Interviewer: The target is a DNA-binding helix-turn-helix protein, or possibly one domain of it.

Target sequence: MDNVKFSLAAARVNAGYTQAEVAKMLHKTPQTIVNWENGRSPIDTANFVFLCELYKVPQSFIFVPSKST

Starting antibody Fv, each chain numbered sequentially: VH: QVQLVQSGAEVKKPGSSVKVSCKASGYTFTDMRINWVRQAPGQGLEWIGQIRVSDDSTNYNAKFQGRVTITVDKSTTTAYMELSSLRSEDTAVYFCAGLLFGEYGTLEEYWGQGTTVTVSS VL: DIQMTQSPSSLSASVGDRVTITCKASQDIIILLAWYQQKPGKAPKFLIYYAYRLSWGVPDRFSGSGSGTDFTLTISSLQPEDFATYFCQQSSNFPRTFGQGTKLEIK

Computed backbone of the complex, before any changes:
Amino acid sequence: MDNVKFSLAAARVNAGYTQAEVAKMLHKTPQTIVNWENGRSPIDTANFVFLCELYKVPQSFIFVPSKST
Amino acid sequence: QVQLVQSGAEVKKPGSSVKVSCKASGYTFTDMRINWVRQAPGQGLEWIGQIRVSDDSTNYNAKFQGRVTITVDKSTTTAYMELSSLRSEDTAVYFCAGLLFGEYGTLEEYWGQGTTVTVSS
Amino acid sequence: DIQMTQSPSSLSASVGDRVTITCKASQDIIILLAWYQQKPGKAPKFLIYYAYRLSWGVPDRFSGSGSGTDFTLTISSLQPEDFATYFCQQSSNFPRTFGQGTKLEIK
């Protein structure tokens, strides 16, 4: 079985977006997008669903950093 | 089905500009990313840049920054690539390629037939 | 820029052969790797995306594999129409970059 997982950053770049563009669409700062992508902040379900729709990938394609330590 | 039809071959002198058109047919032009790629004679493929049709956002290969402008006209479903300050090494076939994101993570990509640009003195 | 290096630069094979072409990225691109087929005088044809997914209409004798930096295109039983040049391309980072190509010739 093929385990296809993108990072959030890879999904964004593949879809052709900059972090600043995504931040603007979500009414967040670019640093918020950076923190989600590097796992420094957990992304909530609502924003994750929105990003998957924006990037046009199923949620199952993305590895979500669900735990920070 | 999407088709991309490009403008005809061009012969240009060094220092001039060329503007290549890429007309899309079918549905979903506003959902496309249009990439421009060139291929010099006997060489590989080189990415020039991309435009996201929905909001006109562009991203250019730094090699061409300052010499290339990619635009779209949504009313005619046509993308354009203009390259200025032409040199002999710009002689190549120029392709447009339309990328569409489909359902369930599928991708579709359609290529124009290519436009030969010859730069000679 | 991410450099994409293909191996071999060319190869000769016979109809019915199993052919393997490799592509190496200079940094981790996860699975954001596409394969293209190009015949002389024609535009590239989109074969495989996300390292392993076949584009619409591509025969299942074509397959892709790999992740990270090392990727492989395999043709399980070569057909006469498969003689072409093959390119890999990454979409993980801007600028998008292509491998230098692998020319597959009839033996």

Designer: All structures and binding outcomes here are computed, and none is measured.

Interviewer: What happens with heavy R52->K, heavy G105->Y and light R53->P?

Designer: This candidate is inferior to the start by the score. Neither has a reliably modelled position on the target, so contacts cannot explain the difference.

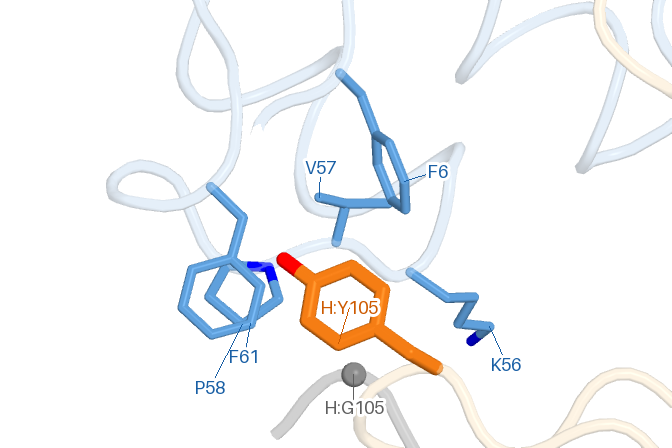
Heavy G105->Y near target F6, K56 and F61, with the old side chain gray, the new one orange and target residues blue. Only one of the repeated predictions is pictured each time, with dashes for its possible hydrogen bonds; only those that persist from model to model count as bonds in the text.

Interviewer: And light I30->L with light R53->I?

Designer: Predicted binding is weaker. The placement is still too uncertain to interpret, and the start remains the running best.

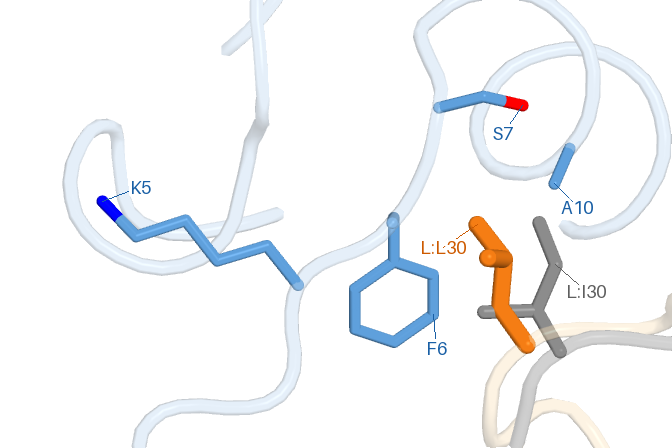
Light I30->L with target F6, S7 and A10.

Interviewer: What about light Y52->V and light N93->S?

Designer: Computed binding is about unchanged, so neither stays. Light V52 finds no consistent partner, and light S93 only grazes target V13.

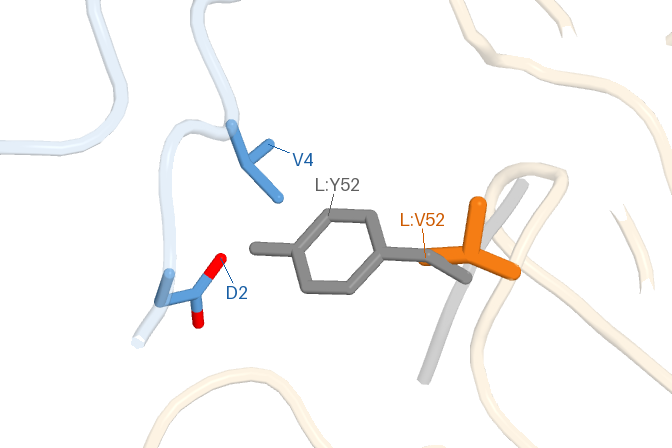
Light Y52->V with target D2 and V4.

Interviewer: How do light I30->P and light L32->I fare?

Designer: They are roughly level with the start by the score, and are dropped. Light P30 rests against target A10, and light I32 against F6, A10 and N14, without a clear benefit.

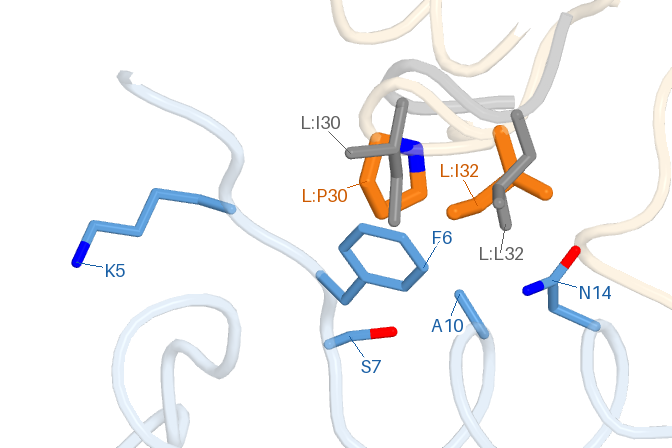
Light I30->P and L32->I with target F6, A10 and N14.

Interviewer: Suppose the substitutions are light R53->Q and light F94->H?

Designer: That candidate is less likely to bind, by the model. It has no dependable pose from which to read a reason.

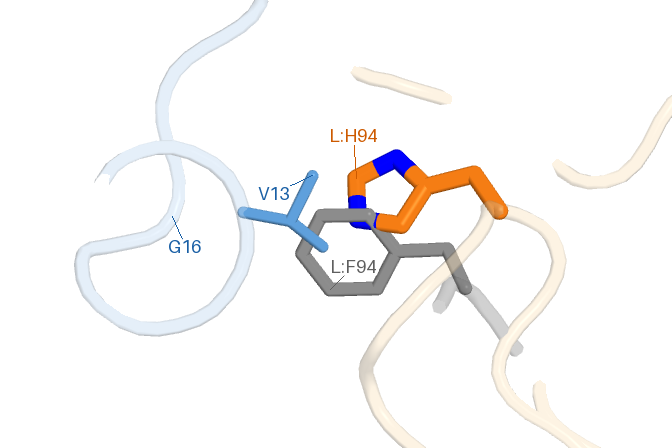
Light F94->H with target V13 and G16.

Interviewer: What comes of heavy F101->L, light L32->V and light S92->F?

Designer: Computed binding goes down. The placement is again unresolved, so the cause is unclear.

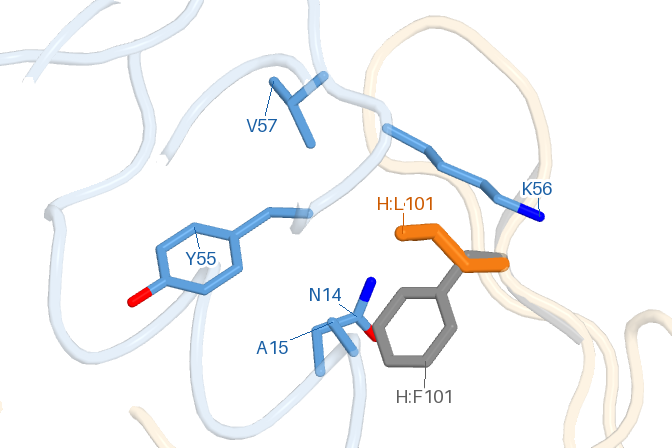
Heavy F101->L with target A15 and K56, the old binder overlaid on the new pose.

Interviewer: And light I30->E with light S92->A?

Designer: Predicted binding is far stronger, and this becomes the running best. Where the start had no settled pose, light E30 in CDR-L1 now lies against target F6 and S7, hydrogen bonding to both the backbone and side chain of S7. Light A92 just brushes target V13. A carboxylate accepts hydrogen bonds that isoleucine cannot, which may anchor the loop, though the two substitutions are not separated.

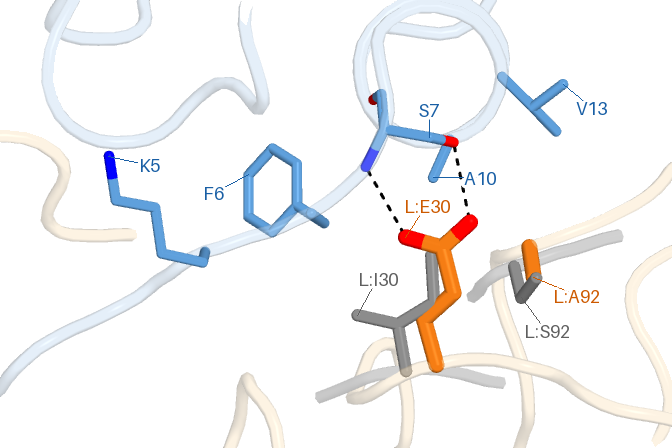
Light I30->E and S92->A with target F6, S7 and V13.

Interviewer: From there, what do heavy Q50->T and light E30->F do?

Designer: The result is expected to be a much weaker binder. Light F30 touches target F6, S7 and A10 but gives up both bonds to S7. The shorter heavy T50 loses the glutamine's bond to the target G16 backbone, and light Y52 and R53 lose contacts with target V4. Nonpolar bulk seems a poor exchange for these polar links, but either substitution could be responsible.

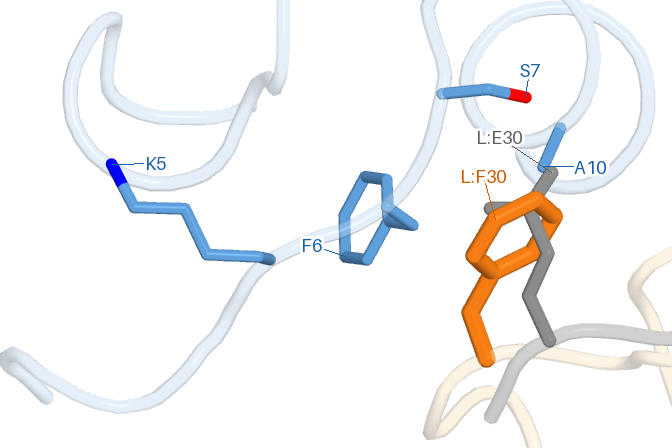
Light E30->F with target F6, S7 and A10.

Interviewer: How about heavy F101->L with light Y50->F?

Designer: Computed binding goes down sharply. Heavy L101 still meets target A15 and K56, as the phenylalanine did. Light Y50 in CDR-L2 touched target V4 and F6 and hydrogen bonded to N14; without the hydroxyl, F50 keeps only F6. Light R53 also leaves V4. That points toward the tyrosine, although the smaller heavy side chain may contribute.

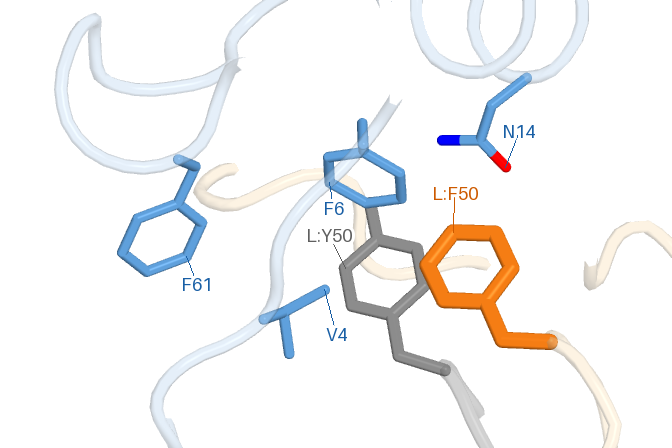
Light Y50->F with target V4, F6 and N14.

Interviewer: What follows from heavy R33->L and heavy L99->K?

Designer: This candidate is superior by the score and takes over as the running best. Heavy R33 in CDR-H1 bonded to the target A15 backbone, but its positive charge sat close to target K56. Leucine lightly touches A15 and G16, and plausibly relieves that repulsion. Heavy K99 skims target N14, where L99 had no stable contact. Heavy F101 and light S91 also gain contacts with N14, including a backbone hydrogen bond from S91. The credit belongs to the pair.

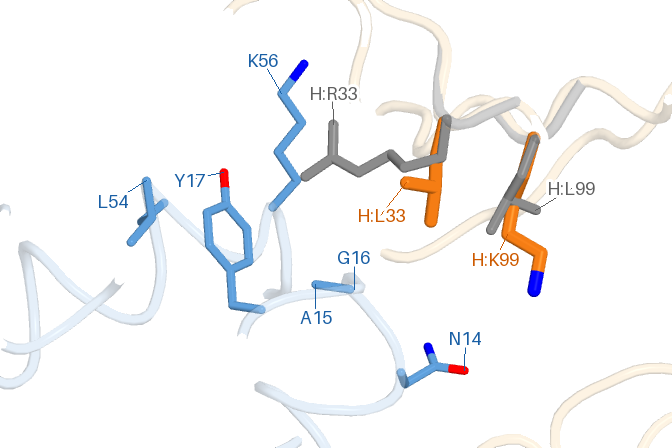
Heavy R33->L and L99->K with target N14, A15, G16 and K56.

Interviewer: And light L32->N with light N93->W?

Designer: Predicted binding is weaker, so both are discarded. Light L32 sat snugly against target F6, A10 and N14, which asparagine hardly reaches. Light W93, despite its size, touches target V13 as faintly as N93 did, and light S91 and R96 lose contacts around V13 and N14. A polar amide probably suits the largely nonpolar patch at F6 and A10 poorly.

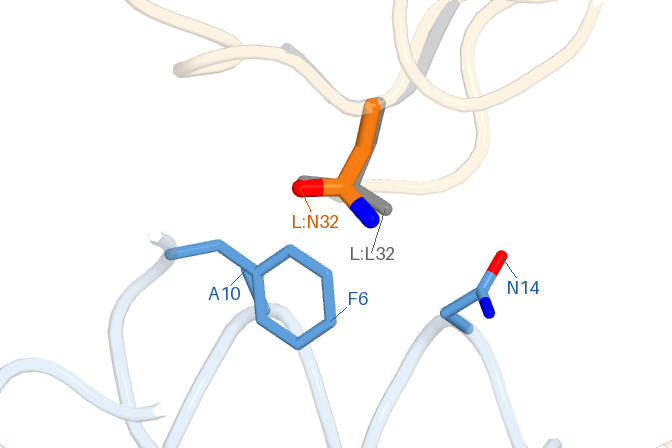
Light L32->N with target F6, A10 and N14.

Interviewer: Where do heavy S57->G, heavy Y104->S and light R96->F lead?

Designer: Computed binding goes up, and all three enter the running best. The heavy positions stay marginal, 57 near target E21 and 104 near P58 and F61. Light F96 in CDR-L3 keeps the arginine's contact with target V13 but loses its bonds to the V13 and N14 backbone. Heavy N59 replaces heavy Q50 in bonding to target G16, and light Y50 loses its N14 bond while gaining contact with F61. A ring beside valine may be favorable, but no single cause stands out.

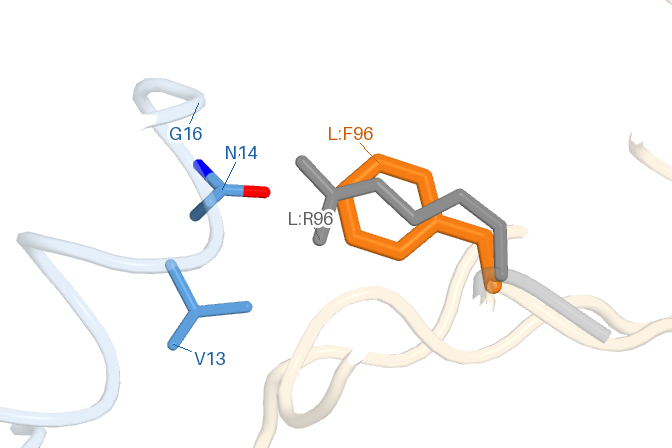
Light R96->F with target V13, N14 and G16.

Interviewer: What about light Y52->F and light F96->I?

Designer: Predicted binding is about the same, and the running best stands. Light F52 loses the tyrosine's bond to the target V4 backbone but touches D2 as well as V4. Light I96 has less contact with target V13. New hydrogen bonds to target N14 from heavy K99 and light S91 may offset these losses.

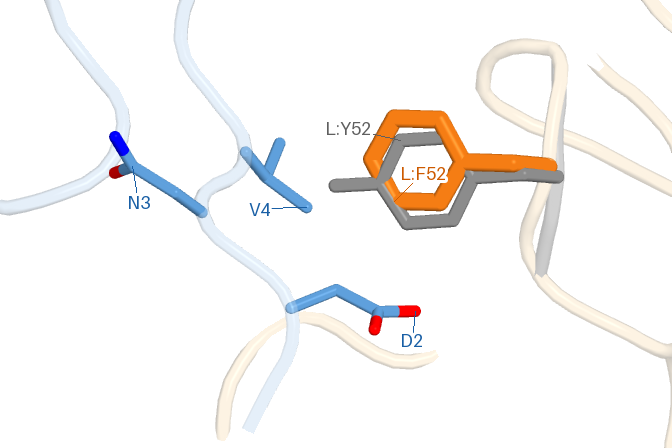
Light Y52->F with target D2, N3 and V4.

Interviewer: And heavy S104->G, light Y50->D and light Y52->N?

Designer: That candidate is far less likely to bind, by the model. Light D50 has only fleeting contacts in place of the ring's seat on target V4, F6 and F61. Light N52 loses V4, and heavy G104 loses its faint contacts. The pose shifts, moving heavy F101 off target A15 and K56 and breaking light E30's bond to the S7 backbone. Small polar residues likely cannot cover this hydrophobic patch.

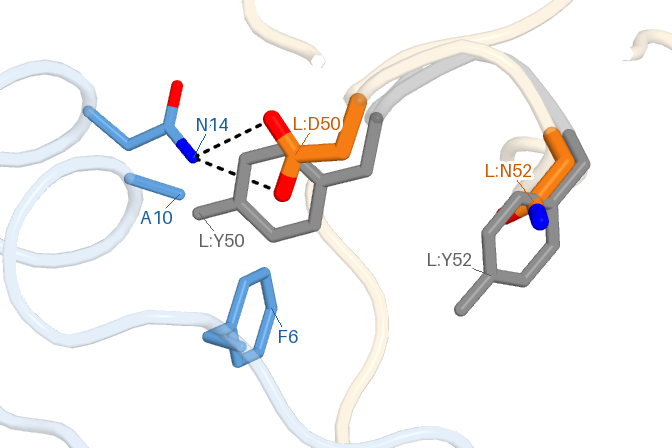
Light Y50->D and Y52->N with target F6, A10 and N14, the old binder overlaid on the new pose.

Interviewer: How do light Y50->A and light R53->K turn out?

Designer: They are markedly inferior by the score. Light A50 makes no lasting contact, and light K53 only grazes target F61, whereas arginine lay against V4 and F61. Light Y52's bond to V4 and heavy F101's contact with A15 also disappear. Removing the ring probably leaves a gap, though the lysine may share the blame.

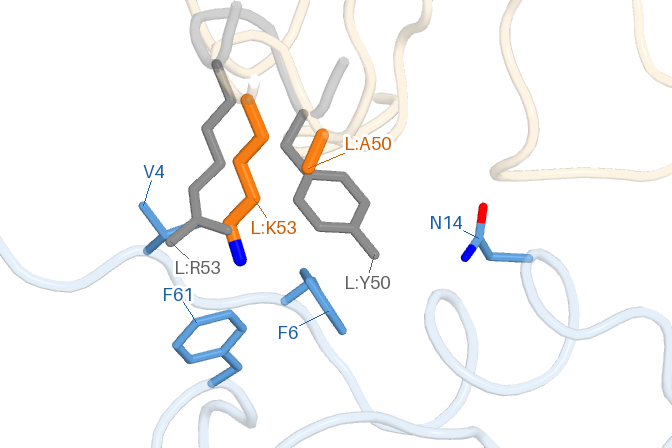
Light Y50->A and R53->K with target V4, F6 and F61.

Interviewer: Which design is best overall?

Designer: The one carrying heavy R33->L, S57->G, L99->K and Y104->S with light I30->E, S92->A and R96->F. It is expected to be a far stronger binder than the start, and its interface is confidently modelled.

Its sequence: VH: QVQLVQSGAEVKKPGSSVKVSCKASGYTFTDMLINWVRQAPGQGLEWIGQIRVSDDGTNYNAKFQGRVTITVDKSTTTAYMELSSLRSEDTAVYFCAGKLFGESGTLEEYWGQGTTVTVSS VL: DIQMTQSPSSLSASVGDRVTITCKASQDIEILLAWYQQKPGKAPKFLIYYAYRLSWGVPDRFSGSGSGTDFTLTISSLQPEDFATYFCQQSANFPFTFGQGTKLEIK

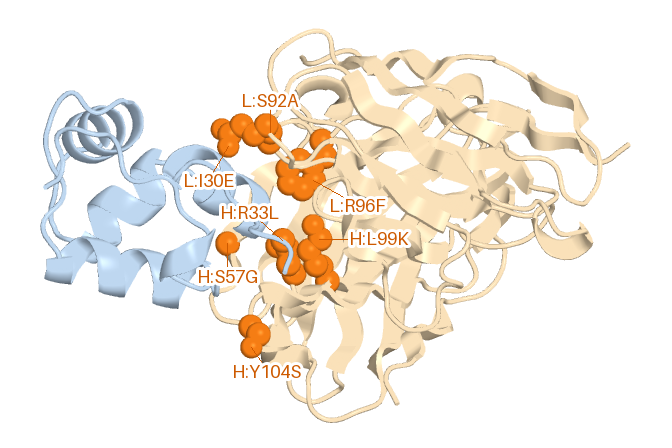
The final complex, with the target pale blue, the binder pale orange and side chains that differ from the start as orange spheres.

Interviewer: What does this target want from a binder?

Designer: The predictions favor a hydrogen bond acceptor, glutamate, at light 30 facing target S7, and nonpolar cover over target V4, F6, A10 and F61. Light I31, L32, Y50, Y52 and the long side chain of R53 provide that cover. Every candidate replacing light Y50 has much weaker predicted binding, though each carries other substitutions too.

Along target V13 to G16, they favor phenylalanines at light 94 and 96 and heavy 101, with uncharged leucine at heavy 33. Polar partners complete the interface: light S91 bonds to target N14, heavy R52 and N59 bond to the G16 backbone, and heavy R52 forms a salt bridge with target E21.

The predictions argue against positive charge beside target K56, small or polar replacements at light 32 and 50, and trading the S7 hydrogen bonds for hydrophobic bulk.